An exposed isoleucine on a β-strand marks this site on the DUF4625 domain-containing protein from Chitinophagaceae. The starting nanobody lays CDR3 over it, while CDR1 and CDR2 meet nearby histidines and acidic residues. All structures are computed, and every effect on binding is a judgment drawn from a predicted interface rather than a measurement.

Target: MKSFLFLLACVVMVSCSEKENNDKEAPVVTLSSPTNNQVVSPGELRVKGMVTDNSYISQIHVEVHNAANAEVLHVHIHPTSKSYALDQPVMLQAGVKYKIKVIVDDPSANTTIAQVDISCN

Starting nanobody: EVQLVESGGGLVQAGGSLRLSCAASGSTSTPYLTRWYRQAPGKQRELVASIYSSGRTEYVDSVKGRFTISRDNAENTLYLQMNSLKPEDTAVYYCWDLRWDDGPKQYWGQGTQVTVSS

Folding the sequences together gives this model.
Amino acid sequence: MKSFLFLLACVVMVSCSEKENNDKEAPVVTLSSPTNNQVVSPGELRVKGMVTDNSYISQIHVEVHNAANAEVLHVHIHPTSKSYALDQPVMLQAGVKYKIKVIVDDPSANTTIAQVDISCN
Amino acid sequence: EVQLVESGGGLVQAGGSLRLSCAASGSTSTPYLTRWYRQAPGKQRELVASIYSSGRTEYVDSVKGRFTISRDNAENTLYLQMNSLKPEDTAVYYCWDLRWDDGPKQYWGQGTQVTVSS
Repeated sequence: MKSFLFLLACVVMVSCSEKENNDKEAPVVTLSSPTNNQVVSPGELRVKGMVTDNSYISQIHVEVHNAANAEVLHVHIHPTSKSYALDQPVMLQAGVKYKIKVIVDDPSANTTIAQVDISCN
Repeated sequence: EVQLVESGGGLVQAGGSLRLSCAASGSTSTPYLTRWYRQAPGKQRELVASIYSSGRTEYVDSVKGRFTISRDNAENTLYLQMNSLKPEDTAVYYCWDLRWDDGPKQYWGQGTQVTVSS
């Protein structure tokens, strides 16, 4: 009688493996600040948002470029979690336009990208 | 629309070298980020190498020092130089790029087979 319970435990482990094979959903990134085409003051800006994935987030890149396509910020984050609250400072100069990109990958080679453009007065 | 075509795959002995190419057509835009991925039989597709428009590169640990990603913007072509090849590098290699057309757009190549014999 006790040997039958051992066999049932093995079947349950196989079922868990099938669940992992069905994750095809891309990460979700939502930037809360700044908003697209926002005009901001010089100095410190905080790039804020939320990143989520059904499986987990393998990496996040936060990139900021100026109008001359020079890199102002490049940050690589490895949260290895299902959610991550983004809060990234960047120093901005008056009279410059910027592009802010957030690139998120999960372990299944799904990539999600968000971009906002801003102007600094 | 945009088409990515890989070439340069094939059969090579362990310790050998291959150079993969990925030619892009159908767009005048310049990619922001381009990558090589690979997929071995029965495994998930994995990131191998990345190159940004800035020239910044990133590699998975298993290929560091052996593989070099590069890009020729004039020819709109991505390269992967693969040296000191191992049987574990056997896979279909895919190029991928990210362009800003009407918003961010991702494009995949069809893949090229690399087989490394022992």

Numbering is sequential along each chain and follows no antibody scheme. Each round changes a binder residue in the reference, the best design so far.

## Round 1: L33V

L33V, in CDR1, is predicted to be strongly deleterious. Leucine packs against target I103, whereas the valine variant yields no reliable complex. The shorter side chain may fail to reach this hydrophobic partner.

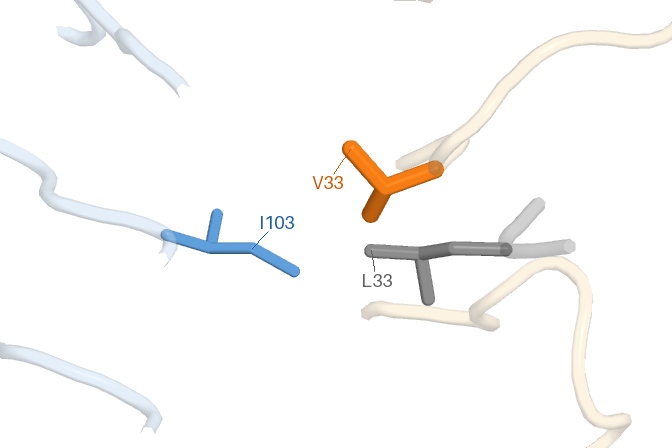
L33V beside target I103, with the old side chain gray, the new one orange and target residues blue. In every panel, a dashed line is a polar contact in that particular model; the text counts only contacts that most of the models share.

## Round 2: R35H

Also in CDR1, R35H is predicted to be highly deleterious. Arginine forms a salt bridge with target D105 and a hydrogen bond to target T111. With histidine, which is shorter and mostly uncharged, the binder's placement becomes uncertain.

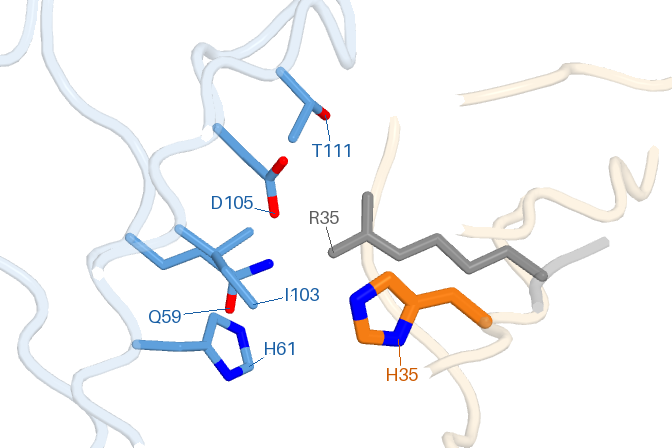
R35H with target Q59, H61, I103, D105 and T111.

## Round 3: T28D

The CDR1 change T28D is predicted to be strongly deleterious. Threonine has no persistent contact with the target, yet aspartate leaves the complex poorly defined. The contacts do not explain this result.

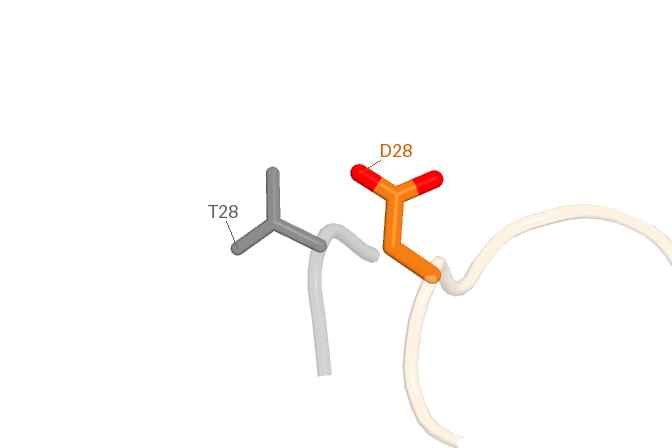
T28D, with no target residue close enough to show.

## Round 4: L98F

In CDR3, L98F is predicted to be severely deleterious. Leucine rests on target I113, the exposed isoleucine, and no dependable binding arrangement emerges with phenylalanine. The ring is also hydrophobic, so the likely problem is its shape.

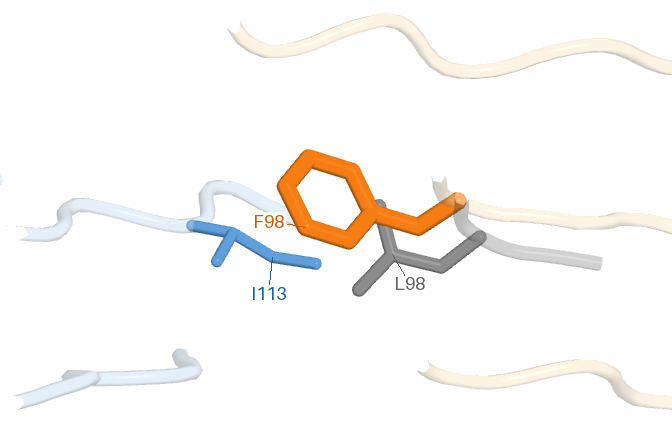
L98F next to target I113.

## Round 5: Y32T

Y32T is predicted to be deleterious. This CDR1 tyrosine hydrogen-bonds to target E63 and lies against target E63, H65, K101 and I103. Threonine keeps a hydroxyl but probably cannot span that surface, and its variant docks without confidence.

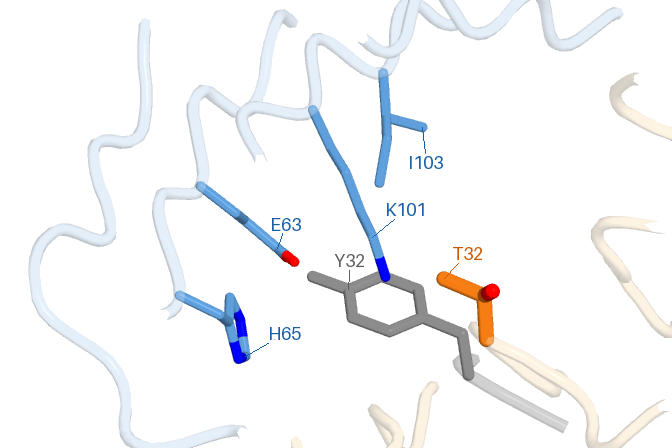
Y32T among target E63, H65, K101 and I103.

## Round 6: K105T

The effect of K105T is predicted to be strongly deleterious. This CDR3 lysine makes no lasting target contact, but the threonine variant has no well-defined placement. Lost contacts cannot account for this, although altered loop shape or charge might.

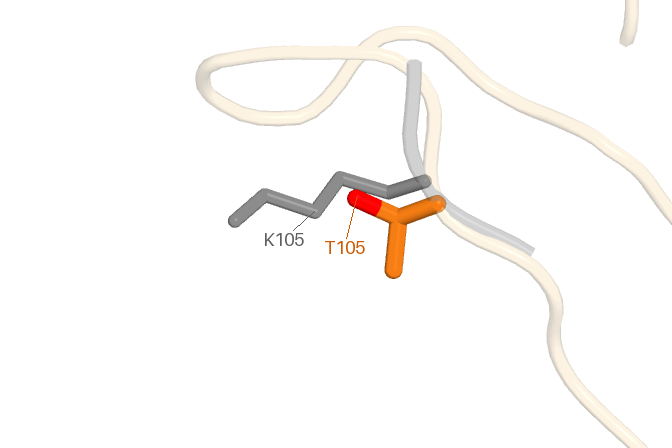
K105T, with no target residue within drawing distance.

## Round 7: W100Y

At CDR3 position 100, W100Y is predicted to be highly deleterious. Tryptophan covers target K101, I113 and Q115 and hydrogen-bonds to that glutamine. Tyrosine is also aromatic and able to hydrogen-bond, yet it gives no trustworthy complex.

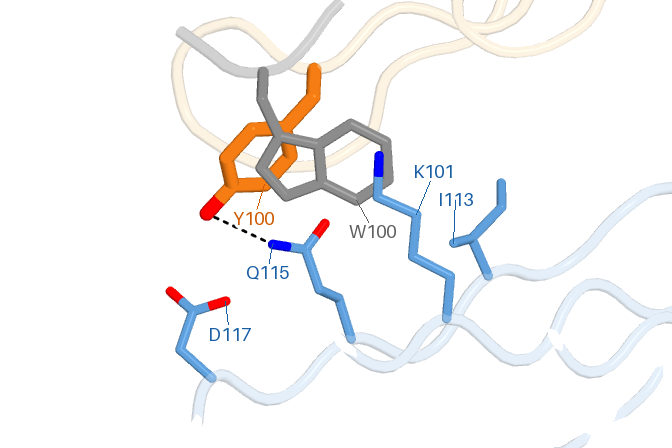
W100Y with target K101, I113, Q115 and D117.

## Round 8: R56V

R56V, in CDR2, is predicted to be strongly deleterious. Arginine pairs with target E71 in a salt bridge and leans on target H74. Valine lacks both the charge and the reach, which may be why its binding geometry is unresolved.

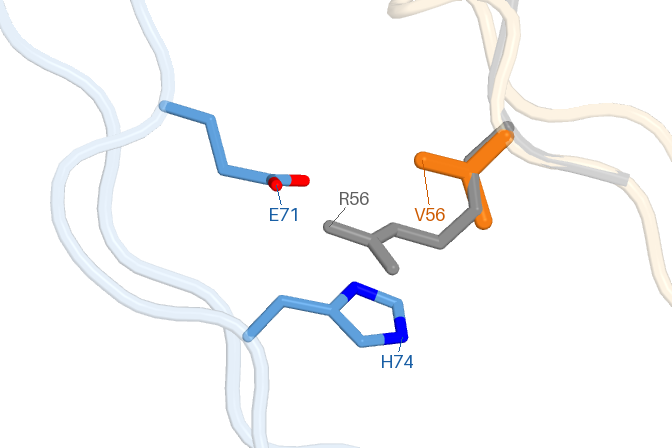
R56V laid onto the earlier design's pose, with target E71 and H74.

## Round 9: R35N

Like histidine at this position, R35N is predicted to be severely deleterious. Arginine's bonds to target D105 and T111 give way to an uncertain complex. Both replacements are polar, which suggests that length and positive charge are what count. The starting design remains the reference.

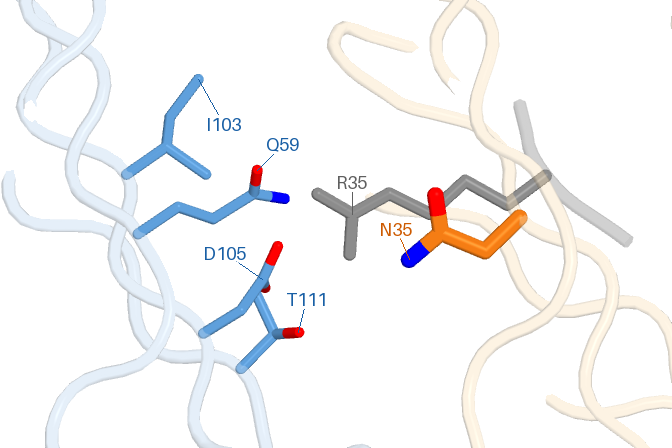
R35N with target Q59, I103, D105 and T111.

## Round 10: W100F

W100F is predicted to be strongly beneficial. Phenylalanine still covers target K101, I113 and Q115, although the hydrogen bond to the glutamine disappears and binder Y32 loses contact with target I103. A compact, nonpolar ring apparently suits this patch better than tryptophan does. Tyrosine differs only by a hydroxyl, which may be hard to accommodate here. The W100F variant becomes the reference.

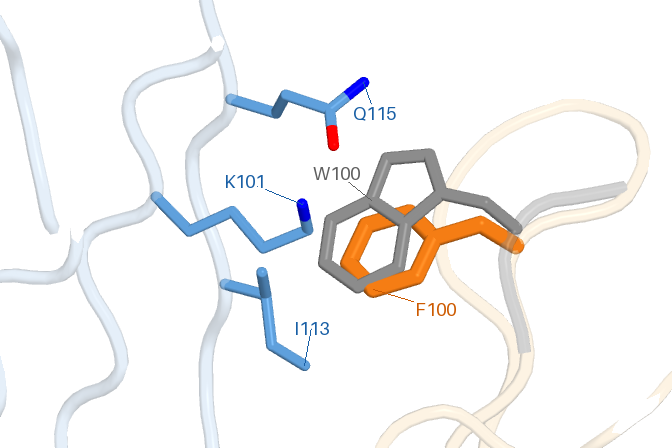
W100F against target K101, I113 and Q115.

## Round 11: Y52S

In CDR2, Y52S is predicted to be beneficial. In the reference, tyrosine hydrogen-bonds to target E63 and packs against target E63 and H74, while serine makes no consistent contact. The contacts alone do not explain the gain, though removing the ring may relieve crowding. The reference now carries Y52S/W100F.

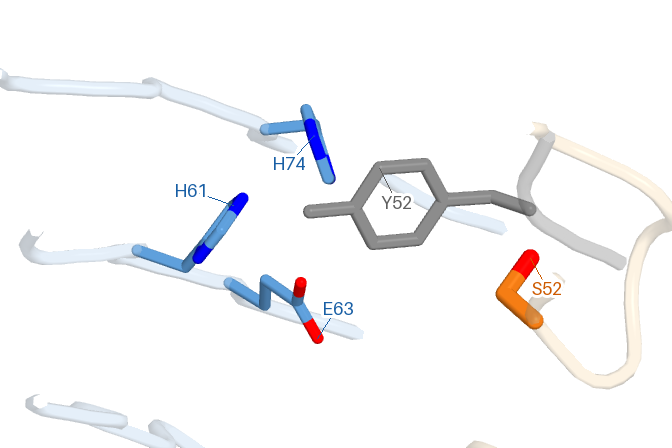
Y52S near target H61, E63 and H74.

## Round 12: R56I

The change R56I is predicted to be highly deleterious. Arginine's salt bridge to target E71 and its packing on target H74 both vanish, and isoleucine finds no stable partner. As with valine, a branched hydrocarbon seems a poor match for these polar residues.

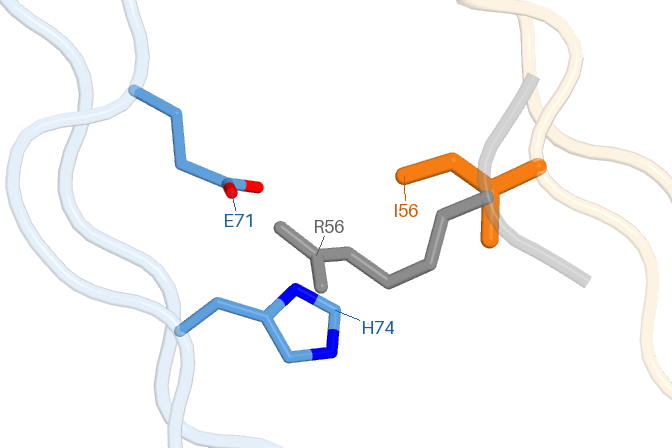
R56I with target E71 and H74.

## Round 13: T34L

T34L, in CDR1, is predicted to be beneficial. Neither threonine nor leucine engages the target steadily, so the gain is presumably indirect. Leucine may pack better within the nanobody and support its neighbors, including R35. The reference becomes T34L/Y52S/W100F.

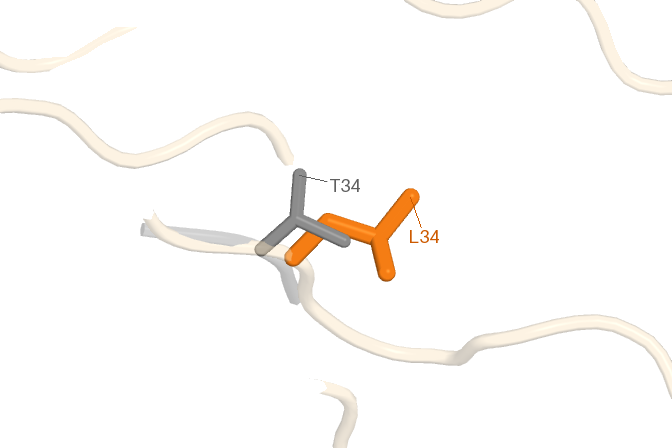
T34L, with no target residue near enough to appear.

## Round 14: P104M

Within CDR3, P104M is predicted to be strongly deleterious. Proline sits against target I113, and the methionine variant cannot be placed with confidence. Proline also restricts the backbone, so a flexible replacement may loosen the loop over this isoleucine.

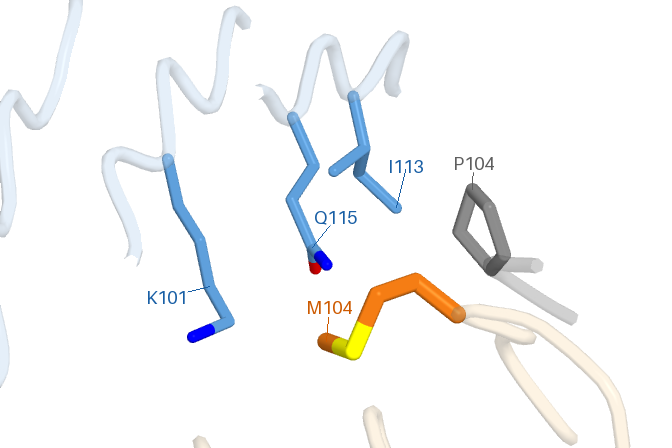
P104M with target K101, I113 and Q115.

## Round 15: R56Y

R56Y is predicted to be deleterious. Tyrosine preserves the packing on target H74 but loses the salt bridge to target E71. The retained contact may explain why the penalty is smaller than with isoleucine or valine.

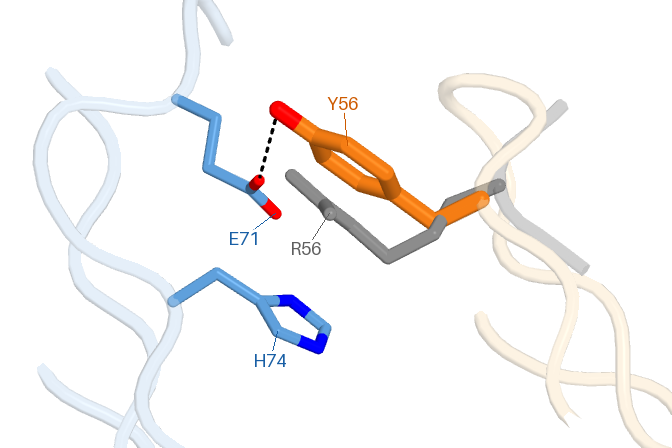
R56Y beside target E71 and H74.

## Round 16: L98M

The conservative change L98M is predicted to be deleterious, though less so than L98F. Methionine packs on target I113 just as leucine does, so the contacts reveal no cause. Leucine's compact, branched shape may fit more closely than a flexible chain or a ring.

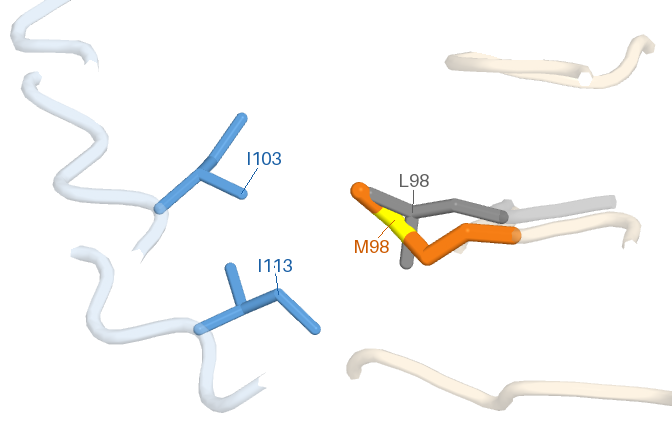
L98M near target I103 and I113.

## Round 17: R56N

R56N, too, is predicted to be deleterious. Asparagine only grazes target E71 and H74, where arginine supplies a salt bridge and packing. Every replacement tried here removes the positive charge, which points to the ion pair as important.

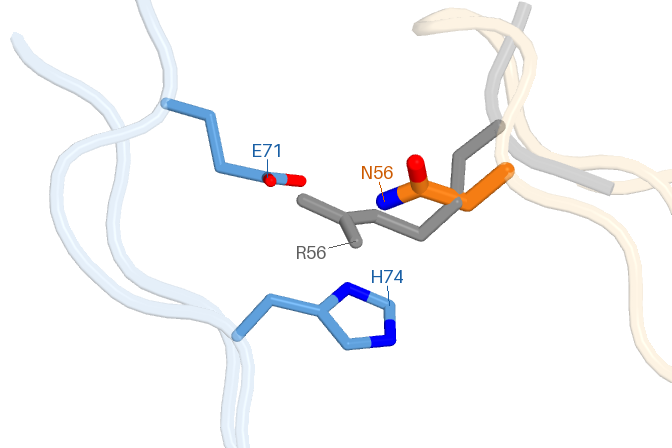
R56N with target E71 and H74.

## Round 18: Y32I

Back in CDR1, Y32I is predicted to be severely deleterious. Tyrosine hydrogen-bonds to target E63 and contacts target E63, H65 and K101, while isoleucine leaves the docking uncertain. Together with Y32T, this suggests that the position needs a ring that carries a hydroxyl out to the glutamate.

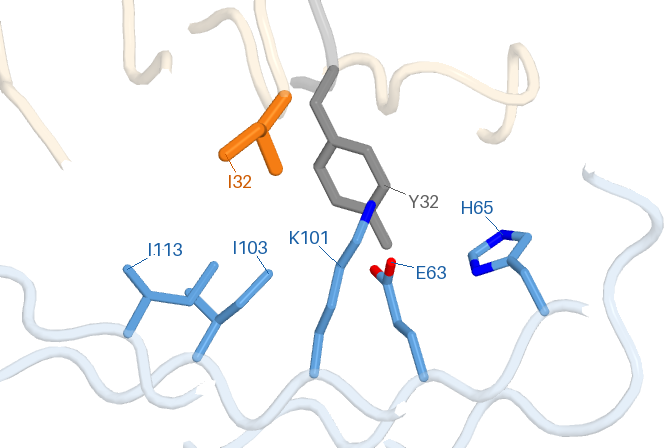
Y32I among target E63, H65, K101, I103 and I113.

## Round 19: Q106H

Q106H, in CDR3, is predicted to be strongly deleterious. Glutamine hydrogen-bonds to the backbone of target T111 and packs on target T111 and I113, whereas histidine merely brushes the threonine. The rigid ring probably cannot reproduce the geometry of glutamine's amide.

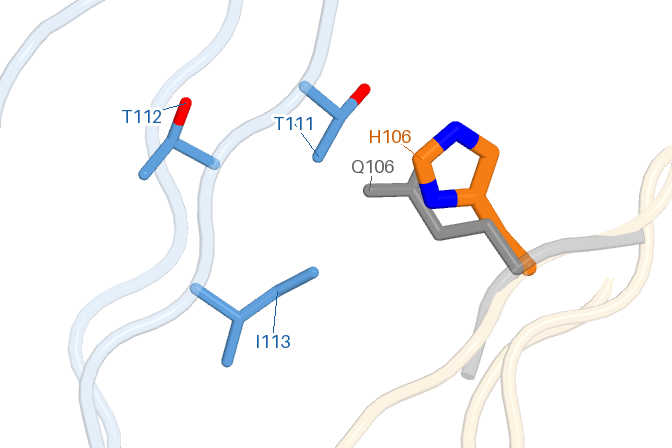
Q106H beside target T111, T112 and I113.

## The best design and what the target wants

The best design is T34L/Y52S/W100F. Its modelled interface is confident, and it is predicted to be a large improvement on the start.

Final nanobody: EVQLVESGGGLVQAGGSLRLSCAASGSTSTPYLLRWYRQAPGKQRELVASISSSGRTEYVDSVKGRFTISRDNAENTLYLQMNSLKPEDTAVYYCWDLRFDDGPKQYWGQGTQVTVSS

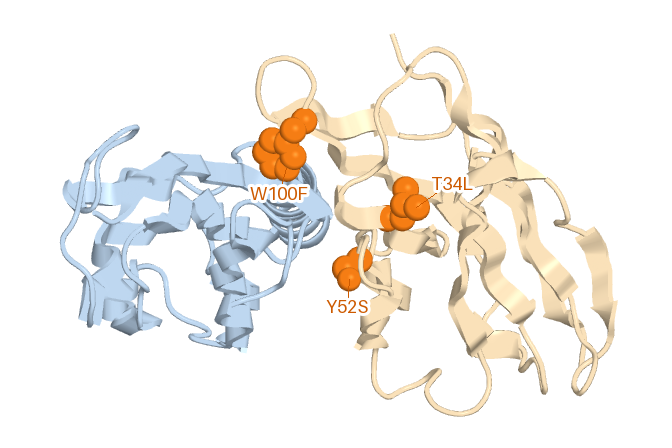
The whole final complex, with the target pale blue, the binder pale orange and side chains that differ from the start as orange spheres.

The predictions favor closely fitted hydrophobic cover for target I113, provided by binder L98, F100 and P104. Position 100 does best with phenylalanine, an aromatic ring without polar groups.

Around this patch, they favor long side chains matched to polar partners. Binder R35 and R56 pair with target D105 and E71, binder Y32 reaches target E63, and binder Q106 bonds to the backbone of target T111. Binder E58 hydrogen-bonds to target H61 and H76, binder W96 rests on target T111, and framework residues Y37, Q44 and R45 meet target S108 or A109, but these positions are untested.

Away from direct contact, the predictions prefer serine to tyrosine at binder position 52 and leucine to threonine at 34. They disfavor removing either arginine's charge, replacing Y32 or Q106, shortening L33, altering L98 or P104, and putting tyrosine at 100. A residue without target contacts is not necessarily free to change, since T28D and K105T both carry large predicted penalties.